# A nanobody against a bdelloid EF-hand protein

An isoleucine on one of the target's helices sits amid the binder's side chains, with a proline and a phenylalanine close by. The target is an EF-hand domain-containing protein from Bdelloidea, possibly just one domain of it, and the binder is a 121-residue nanobody. Nothing here has been made or tested; structures and binding effects alike are predictions.

Target: MSSANEAANALPSNFDMNGLSKALSNPIQAFSMLDKNGDGRVTKEDLQSLLEQFGINGMAAKILSKYIFKQLDANGNGTIEPSDLVNAKGILSSLFKMKQGGGGF

Starting nanobody: EVQLVESGGGLVQPGGSLRLSCAASGRTSSIVAYGWFRQAPGKGRELVASIKRIEDPPYYPDSVEGRFTISRDNAKRMVYLQMNSLRAEDTAVYYCAALVRRSPGRFRTYWGQGTQVTVSS

A model of the two together, with the target as the first chain:
Amino acid sequence: MSSANEAANALPSNFDMNGLSKALSNPIQAFSMLDKNGDGRVTKEDLQSLLEQFGINGMAAKILSKYIFKQLDANGNGTIEPSDLVNAKGILSSLFKMKQGGGGF
Amino acid sequence: EVQLVESGGGLVQPGGSLRLSCAASGRTSSIVAYGWFRQAPGKGRELVASIKRIEDPPYYPDSVEGRFTISRDNAKRMVYLQMNSLRAEDTAVYYCAALVRRSPGRFRTYWGQGTQVTVSS
Repeated sequence: MSSANEAANALPSNFDMNGLSKALSNPIQAFSMLDKNGDGRVTKEDLQSLLEQFGINGMAAKILSKYIFKQLDANGNGTIEPSDLVNAKGILSSLFKMKQGGGGF
Repeated sequence: EVQLVESGGGLVQPGGSLRLSCAASGRTSSIVAYGWFRQAPGKGRELVASIKRIEDPPYYPDSVEGRFTISRDNAKRMVYLQMNSLRAEDTAVYYCAALVRRSPGRFRTYWGQGTQVTVSS
């Protein structure tokens, strides 16, 4: 409930959506960037680290990764399919619209 | 257990074309995506094209957009990279890659051994 509003507020105003979208546009590339420990899994902490790599501060990255991961972890098993990571850009775009449309929110 | 074998590399003049092929074998139904990567001497591997096994569209970085085309034939277990308008900076070893689901929530990338592409006048 409050997580969508919290996530929108955590997103930086001029965040580079294009850079992150390119990184997540391919599941092989996205998986390689996210599976740093080589265990074959993509976790919420992996997503947090990627957001930090793109310049989002640690607290904001934690809030955003929790929200995005919840939207993508359909089975609730603590991991997500690398092929579904492209959907993260749509989620981020929605949050960006929420932040930019603050007066009508 | 997926094996990938590339072919079609060679020497070509600038402006020329080349078609790379990648034959996949083993548990290919577990593949979720294919990619072509390249590695020039002294550089890291970089993605040049990718395509999901069952979904479109393909992805290309700006450096090859409009010149390279990835395609797949799932029935033949083949992936192709059509390279047009080749330039000297395209010279590299080209690798086929497949992202494979090992079990629910667990994945692994498999790589071919590579095929050399040399663009030289």

Residues are numbered sequentially along each chain, not by an antibody scheme. Every swap is in the binder, and each variant is built from and compared with the running best, initially the starting nanobody.

## The CDRs along the target's helices

Q: Is predicted binding preserved, improved or reduced following Y59T and F107L?

A: Reduced. In CDR2, Tyr59 rests against the target's Ser25. In CDR3, Phe107 contacts the target's Phe31, Glu81 and Pro82 and makes a backbone-to-backbone hydrogen bond with its Gly40. The variant cannot be placed reliably. Both swaps trade a broad ring for something smaller, and either could be responsible.

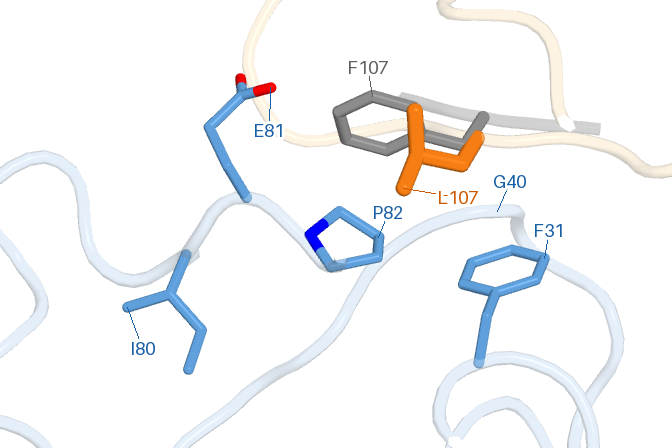
F107L, laid onto the earlier pose near the target's Phe31, Glu81 and Pro82, with the old side chain gray, the new one orange and target residues blue. Here and below, any dashes link polar atoms that lie close in one sampled model; only those that persist from model to model count as bonds in the text.

Q: Is the pair A33E and S50A expected to be affinity-enhancing or affinity-reducing?

A: Expected to be strongly enhancing. Ala33 in CDR1 merely touches the target's Ile28. Glu33 keeps that contact and hydrogen-bonds to the target's Asn26 and Ile28 backbone. In CDR2, Ala50 gives up the serine's bond to Asn26, while the binder's Lys52 loses its bond to the target's Ser83 backbone.

A carboxylate suits the exposed backbone NH groups at the start of a helix, and alanine may leave it room, though neither swap is tried alone. This variant becomes the running best.

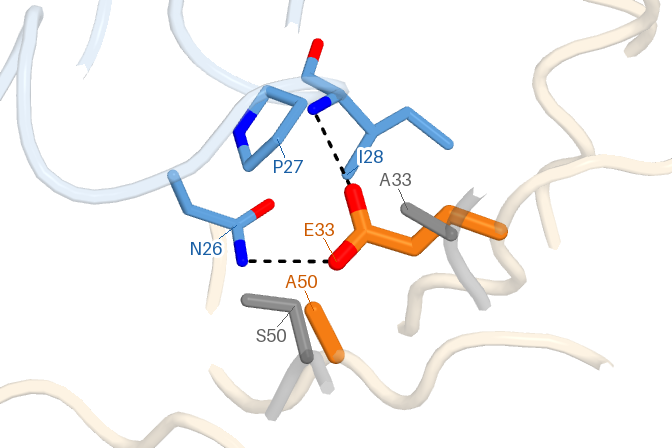
A33E and S50A beside the target's Asn26, Pro27 and Ile28.

Q: Do A50R and L99I leave predicted binding unchanged?

A: No, it goes down sharply, and no dependable pose emerges. Ala50 only grazes the target's Asn26 and Ile28, so a long, charged arginine may crowd them. Leu99 in CDR3 nestles among the target's Pro27, Ile28, Phe31 and Pro82, where isoleucine's earlier branch may fit poorly.

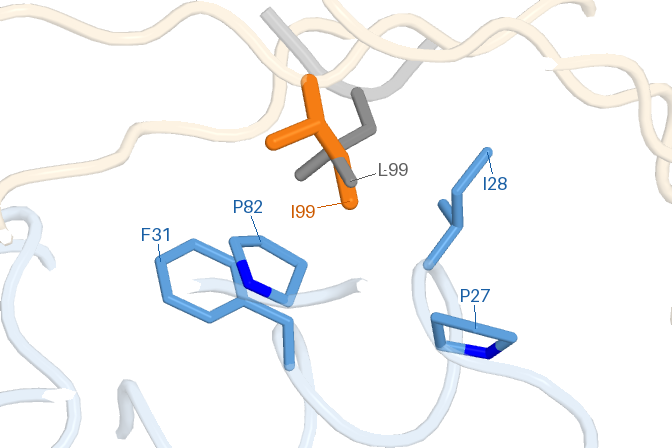
L99I among the target's Pro27, Ile28, Phe31 and Pro82.

## CDR3 and the surface around the target's Phe31

Q: Would T109Y help or hurt the modelled interaction?

A: Hurt, and badly. Thr109 in CDR3 lightly brushes the target's Ile28 and Phe31. With tyrosine there, the complex is no longer predicted with confidence, which suggests too little room for a large ring.

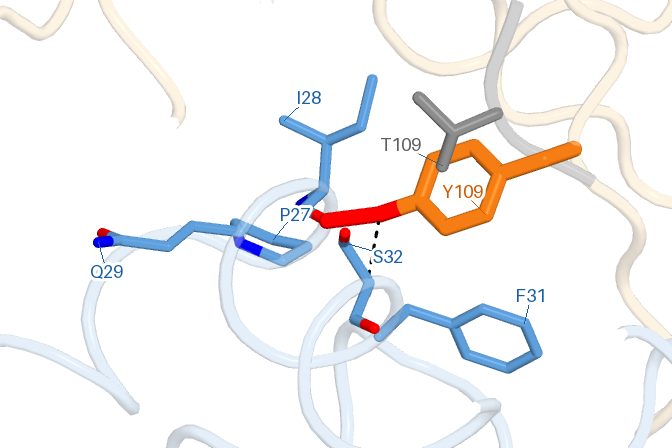
T109Y near the target's Ile28, Phe31 and Ser32.

Q: How would A50M and R108F change the binder's predicted engagement with the target?

A: They weaken it greatly, leaving the pose uncertain. Methionine adds bulk where Ala50 skims the target's Asn26 and Ile28. Phenylalanine removes the charge of CDR3's Arg108, which has only marginal contact with the target's Phe31. Crowding at position 50 is plausible, but the two effects cannot be separated.

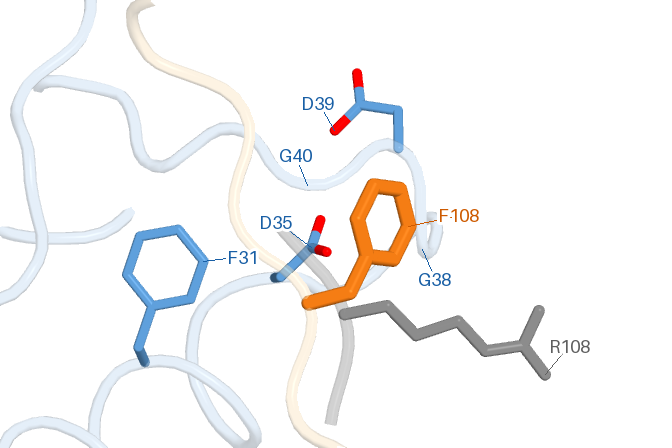
R108F near the target's Phe31, Asp35 and Asp39.

Q: Is the variant with K52L and R106S predicted to bind more tightly or more loosely than the running best?

A: Far more loosely. Lys52 in CDR2 now scarcely reaches the target's Pro27. Arg106 in CDR3 hydrogen-bonds to the backbone of the target's Asp39 and lies against its Arg41, despite their like charges. Serine is probably too short to do the same, although the variant yields no trustworthy pose to check, and leucine may contribute.

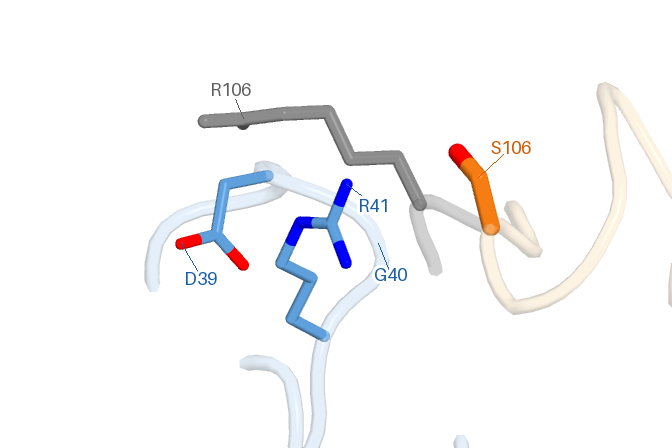
R106S beside the target's Asp39, Gly40 and Arg41.

Q: Is computed binding preserved, improved or reduced following L99Y and R108Y?

A: Greatly reduced, with no settled placement. Tyrosine brings a ring and a hydroxyl into the nonpolar target patch that holds Leu99, which may overfill it. The second tyrosine replaces Arg108 at the edge of the target's Phe31, and its share of the loss is unknown.

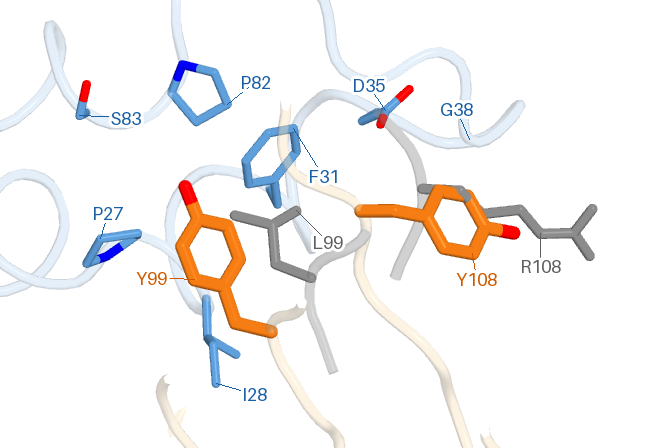
L99Y and R108Y with the target's Pro27, Ile28, Phe31, Asp35 and Pro82.

## CDR3 and the target's loops

Q: Is the pair A50S and F107Y expected to enhance or reduce affinity?

A: Expected to reduce it strongly. Ser50 regains its hydrogen bond to the target's Asn26. Tyr107 keeps the ring contacts with the target's Phe31 and Pro82 and the backbone bond to Gly40, and now hydrogen-bonds to Glu81. The binder's Trp111 also meets the target's Ser32.

However, the binder's Glu33 loses its bond to Asn26, Tyr59 leaves Ser25, and Leu99 leaves Pro82. Serine may compete with Glu33, or the tyrosine hydroxyl may shift the binder. New hydrogen bonds can come at the cost of existing contacts.

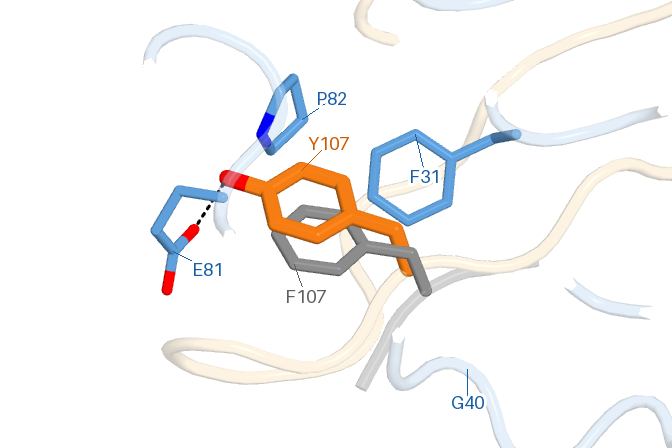
F107Y with the target's Phe31, Gly40, Glu81 and Pro82.

Q: Do G35L and F107K leave modelled binding unchanged?

A: No, it falls steeply, and the binder finds no reliable position. Gly35 in CDR1 sits just within reach of the target's Ile28, where leucine could clash. Lysine replaces the Phe107 ring with a flexible, charged chain, probably a poor partner for the target's Phe31 and Pro82 even with Glu81 nearby.

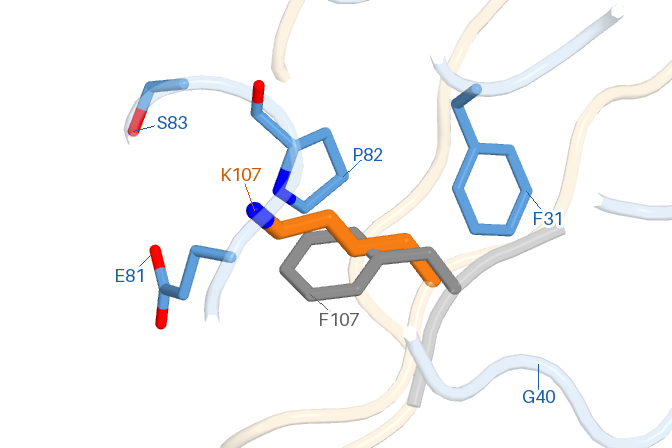
F107K, laid onto the earlier pose near the target's Phe31, Glu81 and Pro82.

Q: Would R106Q be predicted to help or hurt?

A: Hurt. Gln106 keeps the hydrogen bond to the backbone of the target's Asp39 and removes the like-charge pairing with its Arg41, but leans on Gly40 instead of Arg41. Arginine's long side-chain contact may be worth more than the repulsion costs.

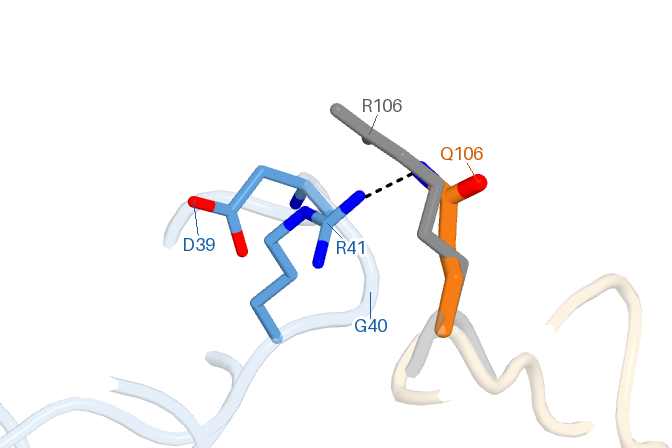
R106Q beside the target's Asp39, Gly40 and Arg41.

Q: How would L99W change predicted engagement?

A: It weakens engagement severely, and the pose becomes doubtful. This swap comes alone, so position 99 accounts for the loss. Tryptophan is hydrophobic, but probably too large for the space among the target's Pro27, Ile28, Phe31 and Pro82.

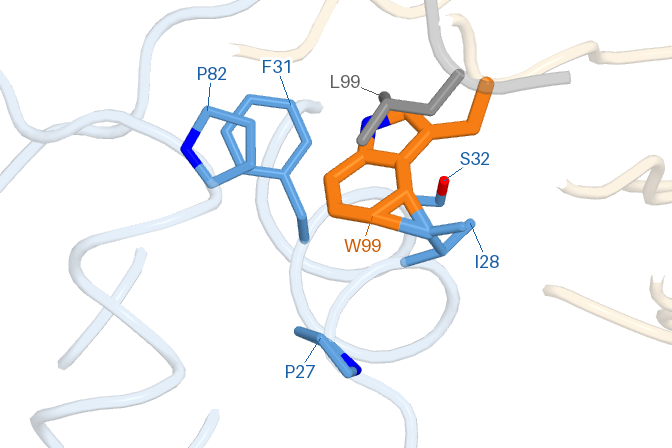
L99W among the target's Pro27, Ile28, Phe31 and Pro82.

Q: Should the variant with D56P and G105I bind more tightly or more loosely in the model?

A: More tightly. Position 56 in CDR2 has no lasting target contact as either aspartate or proline. In CDR3, Gly105 only skims the target's Gly40 and Arg41, whereas Ile105 rests against Arg41, whose hydrocarbon stem can suit a nonpolar partner. That contact may help, as may a stiffening of CDR2 by proline. Both swaps join the running best.

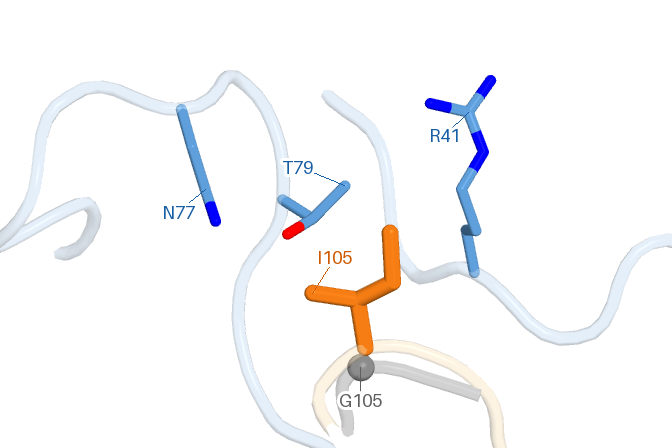
G105I near the target's Arg41, Asn77 and Thr79.

## Around the target's Asn26 and Ile28

Q: Is predicted binding preserved, improved or reduced following E33F and L99V?

A: Sharply reduced, with no convincing pose. Phenylalanine's side chain cannot make Glu33's hydrogen bonds to the target's Asn26 and Ile28 backbone. Valine has less reach than Leu99 into the neighboring nonpolar patch. Either could explain the result.

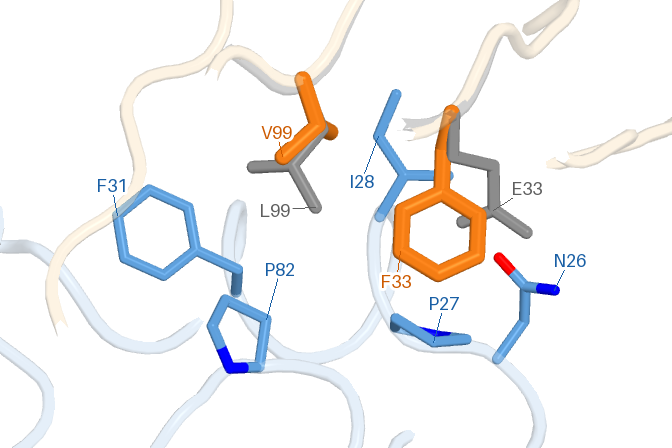
E33F and L99V, laid onto the earlier pose near the target's Asn26, Ile28, Phe31 and Pro82.

Q: Is T109I expected to be affinity-enhancing or affinity-reducing?

A: Expected to be enhancing. Threonine makes glancing contact with the target's Ile28, Phe31 and Ser32, and isoleucine settles against them, although the binder's framework Phe37 loses touch with the target's Gln29. Isoleucine keeps threonine's branching and adds nonpolar surface, apparently filling space that tyrosine would overfill. The swap is carried into the running best.

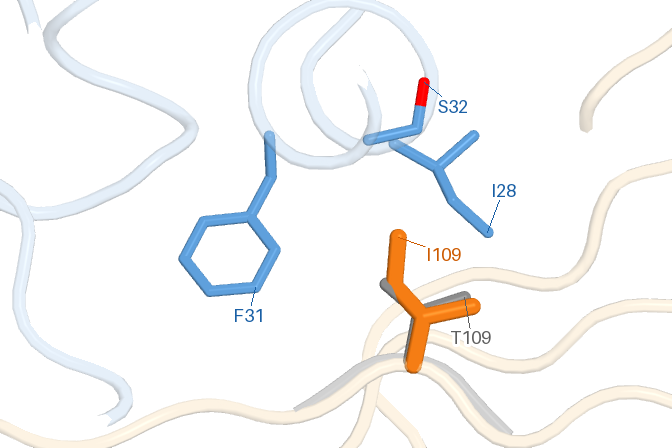
T109I beside the target's Ile28, Phe31 and Ser32.

Q: Do A97T and L99G leave computed binding unchanged?

A: No, it drops a long way, and the placement is unreliable. Threonine enlarges CDR3's Ala97, which only just meets the target's Ile28. Glycine removes the entire Leu99 side chain, probably leaving a cavity against the target's nonpolar patch, though the swaps are not assessed separately.

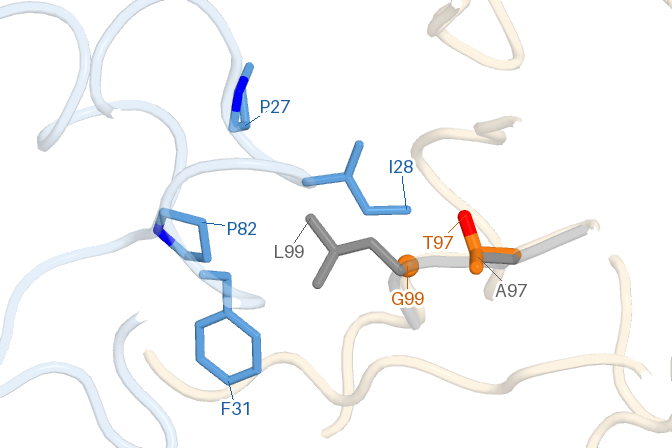
L99G and A97T, laid onto the earlier pose near the target's Pro27, Ile28, Phe31 and Pro82.

Q: Would V32L and I109V help or hurt the predicted interaction?

A: Neither, really. The binder's position 32, in CDR1, makes no consistent target contact before or after. Val109 still lies against the target's Ile28, Phe31 and Ser32, so a smaller branched side chain seems adequate. The binder's Ile105 loses contact with the target's Arg41, which cautions against crediting that contact too heavily. The running best stays as it is.

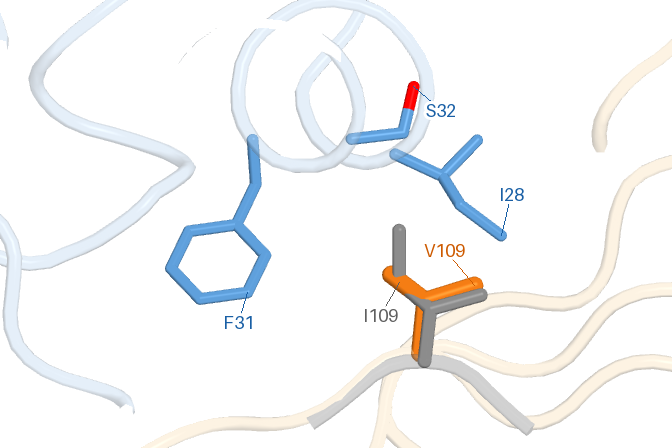
I109V beside the target's Ile28, Phe31 and Ser32.

Q: How would Y59G change modelled engagement?

A: It weakens engagement greatly. Tyr59 covers the target's Ser25 and Asn26, while glycine hardly reaches Asn26. The binder's Glu33 and Ala50 gain contacts with the target's Pro27 and Asn26, respectively, but Glu33 loses its hydrogen bond to Asn26 and Ile105 leaves the target's Arg41. The ring seems to steady the interface beyond its own contacts.

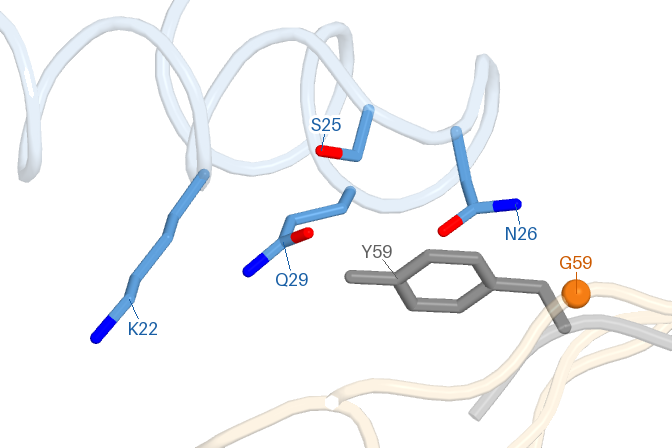
Y59G near the target's Lys22, Ser25, Asn26 and Gln29.

Q: Is the variant with E33D and P104D predicted to bind more tightly or more loosely?

A: Much more loosely. Asp33 keeps the charge but loses the hydrogen bonds, only brushing the target's Asn26, Pro27 and Ile28. In CDR3, Pro104 grazes the target's Glu81, and Asp104 has no stable contact. Aspartate seems too short at position 33, although lost rigidity or charge repulsion at 104 could also matter.

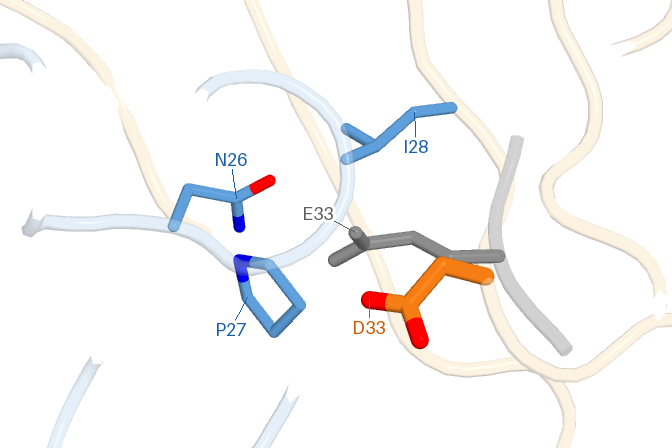
E33D beside the target's Asn26, Pro27 and Ile28.

## The whole interface

The best design carries A33E, S50A, D56P, G105I and T109I. Its predicted binding is far better than that of the starting nanobody, and its interface is modelled with confidence.

Final nanobody: EVQLVESGGGLVQPGGSLRLSCAASGRTSSIVEYGWFRQAPGKGRELVAAIKRIEPPPYYPDSVEGRFTISRDNAKRMVYLQMNSLRAEDTAVYYCAALVRRSPIRFRIYWGQGTQVTVSS

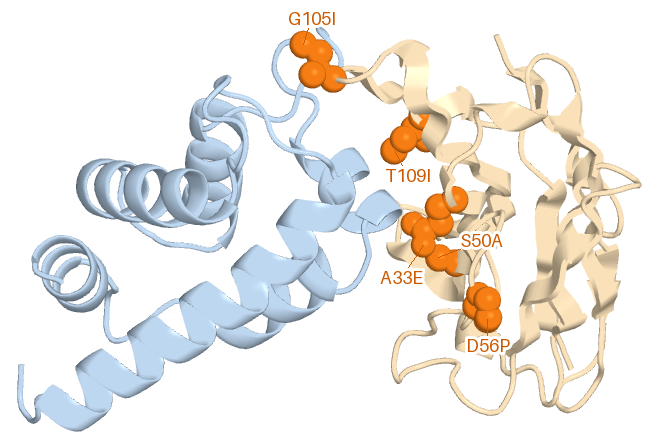
The final complex, with the target pale blue, the binder pale orange and the side chains that differ from the start as orange spheres.

The predictions favor close-fitting nonpolar side chains against the target's Pro27, Ile28, Phe31 and Pro82: leucine at binder position 99, phenylalanine at 107, and isoleucine or perhaps valine at 109. At the target's Asn26 and Ile28 backbone, they favor a glutamate at 33, with a small alanine at 50 and tyrosine at 59 alongside.

Along the target's loops, the modelled binder keeps Arg106 and Ile105 against Arg41, and a salt bridge from its Arg101 to the target's Glu81. Its framework Phe37 covers the target's Ile28 and Ser32, and Leu47 covers Asn26 and Gln29. Positions 101, 37 and 47 are never varied.

The clearest things to avoid, according to the predictions, are large rings at 99 or 109, removal of the Tyr59 side chain, and glutamine in place of Arg106. Paired swaps also argue, less directly, against enlarging position 50, shortening Glu33, or replacing Leu99 or Phe107 even with a close relative.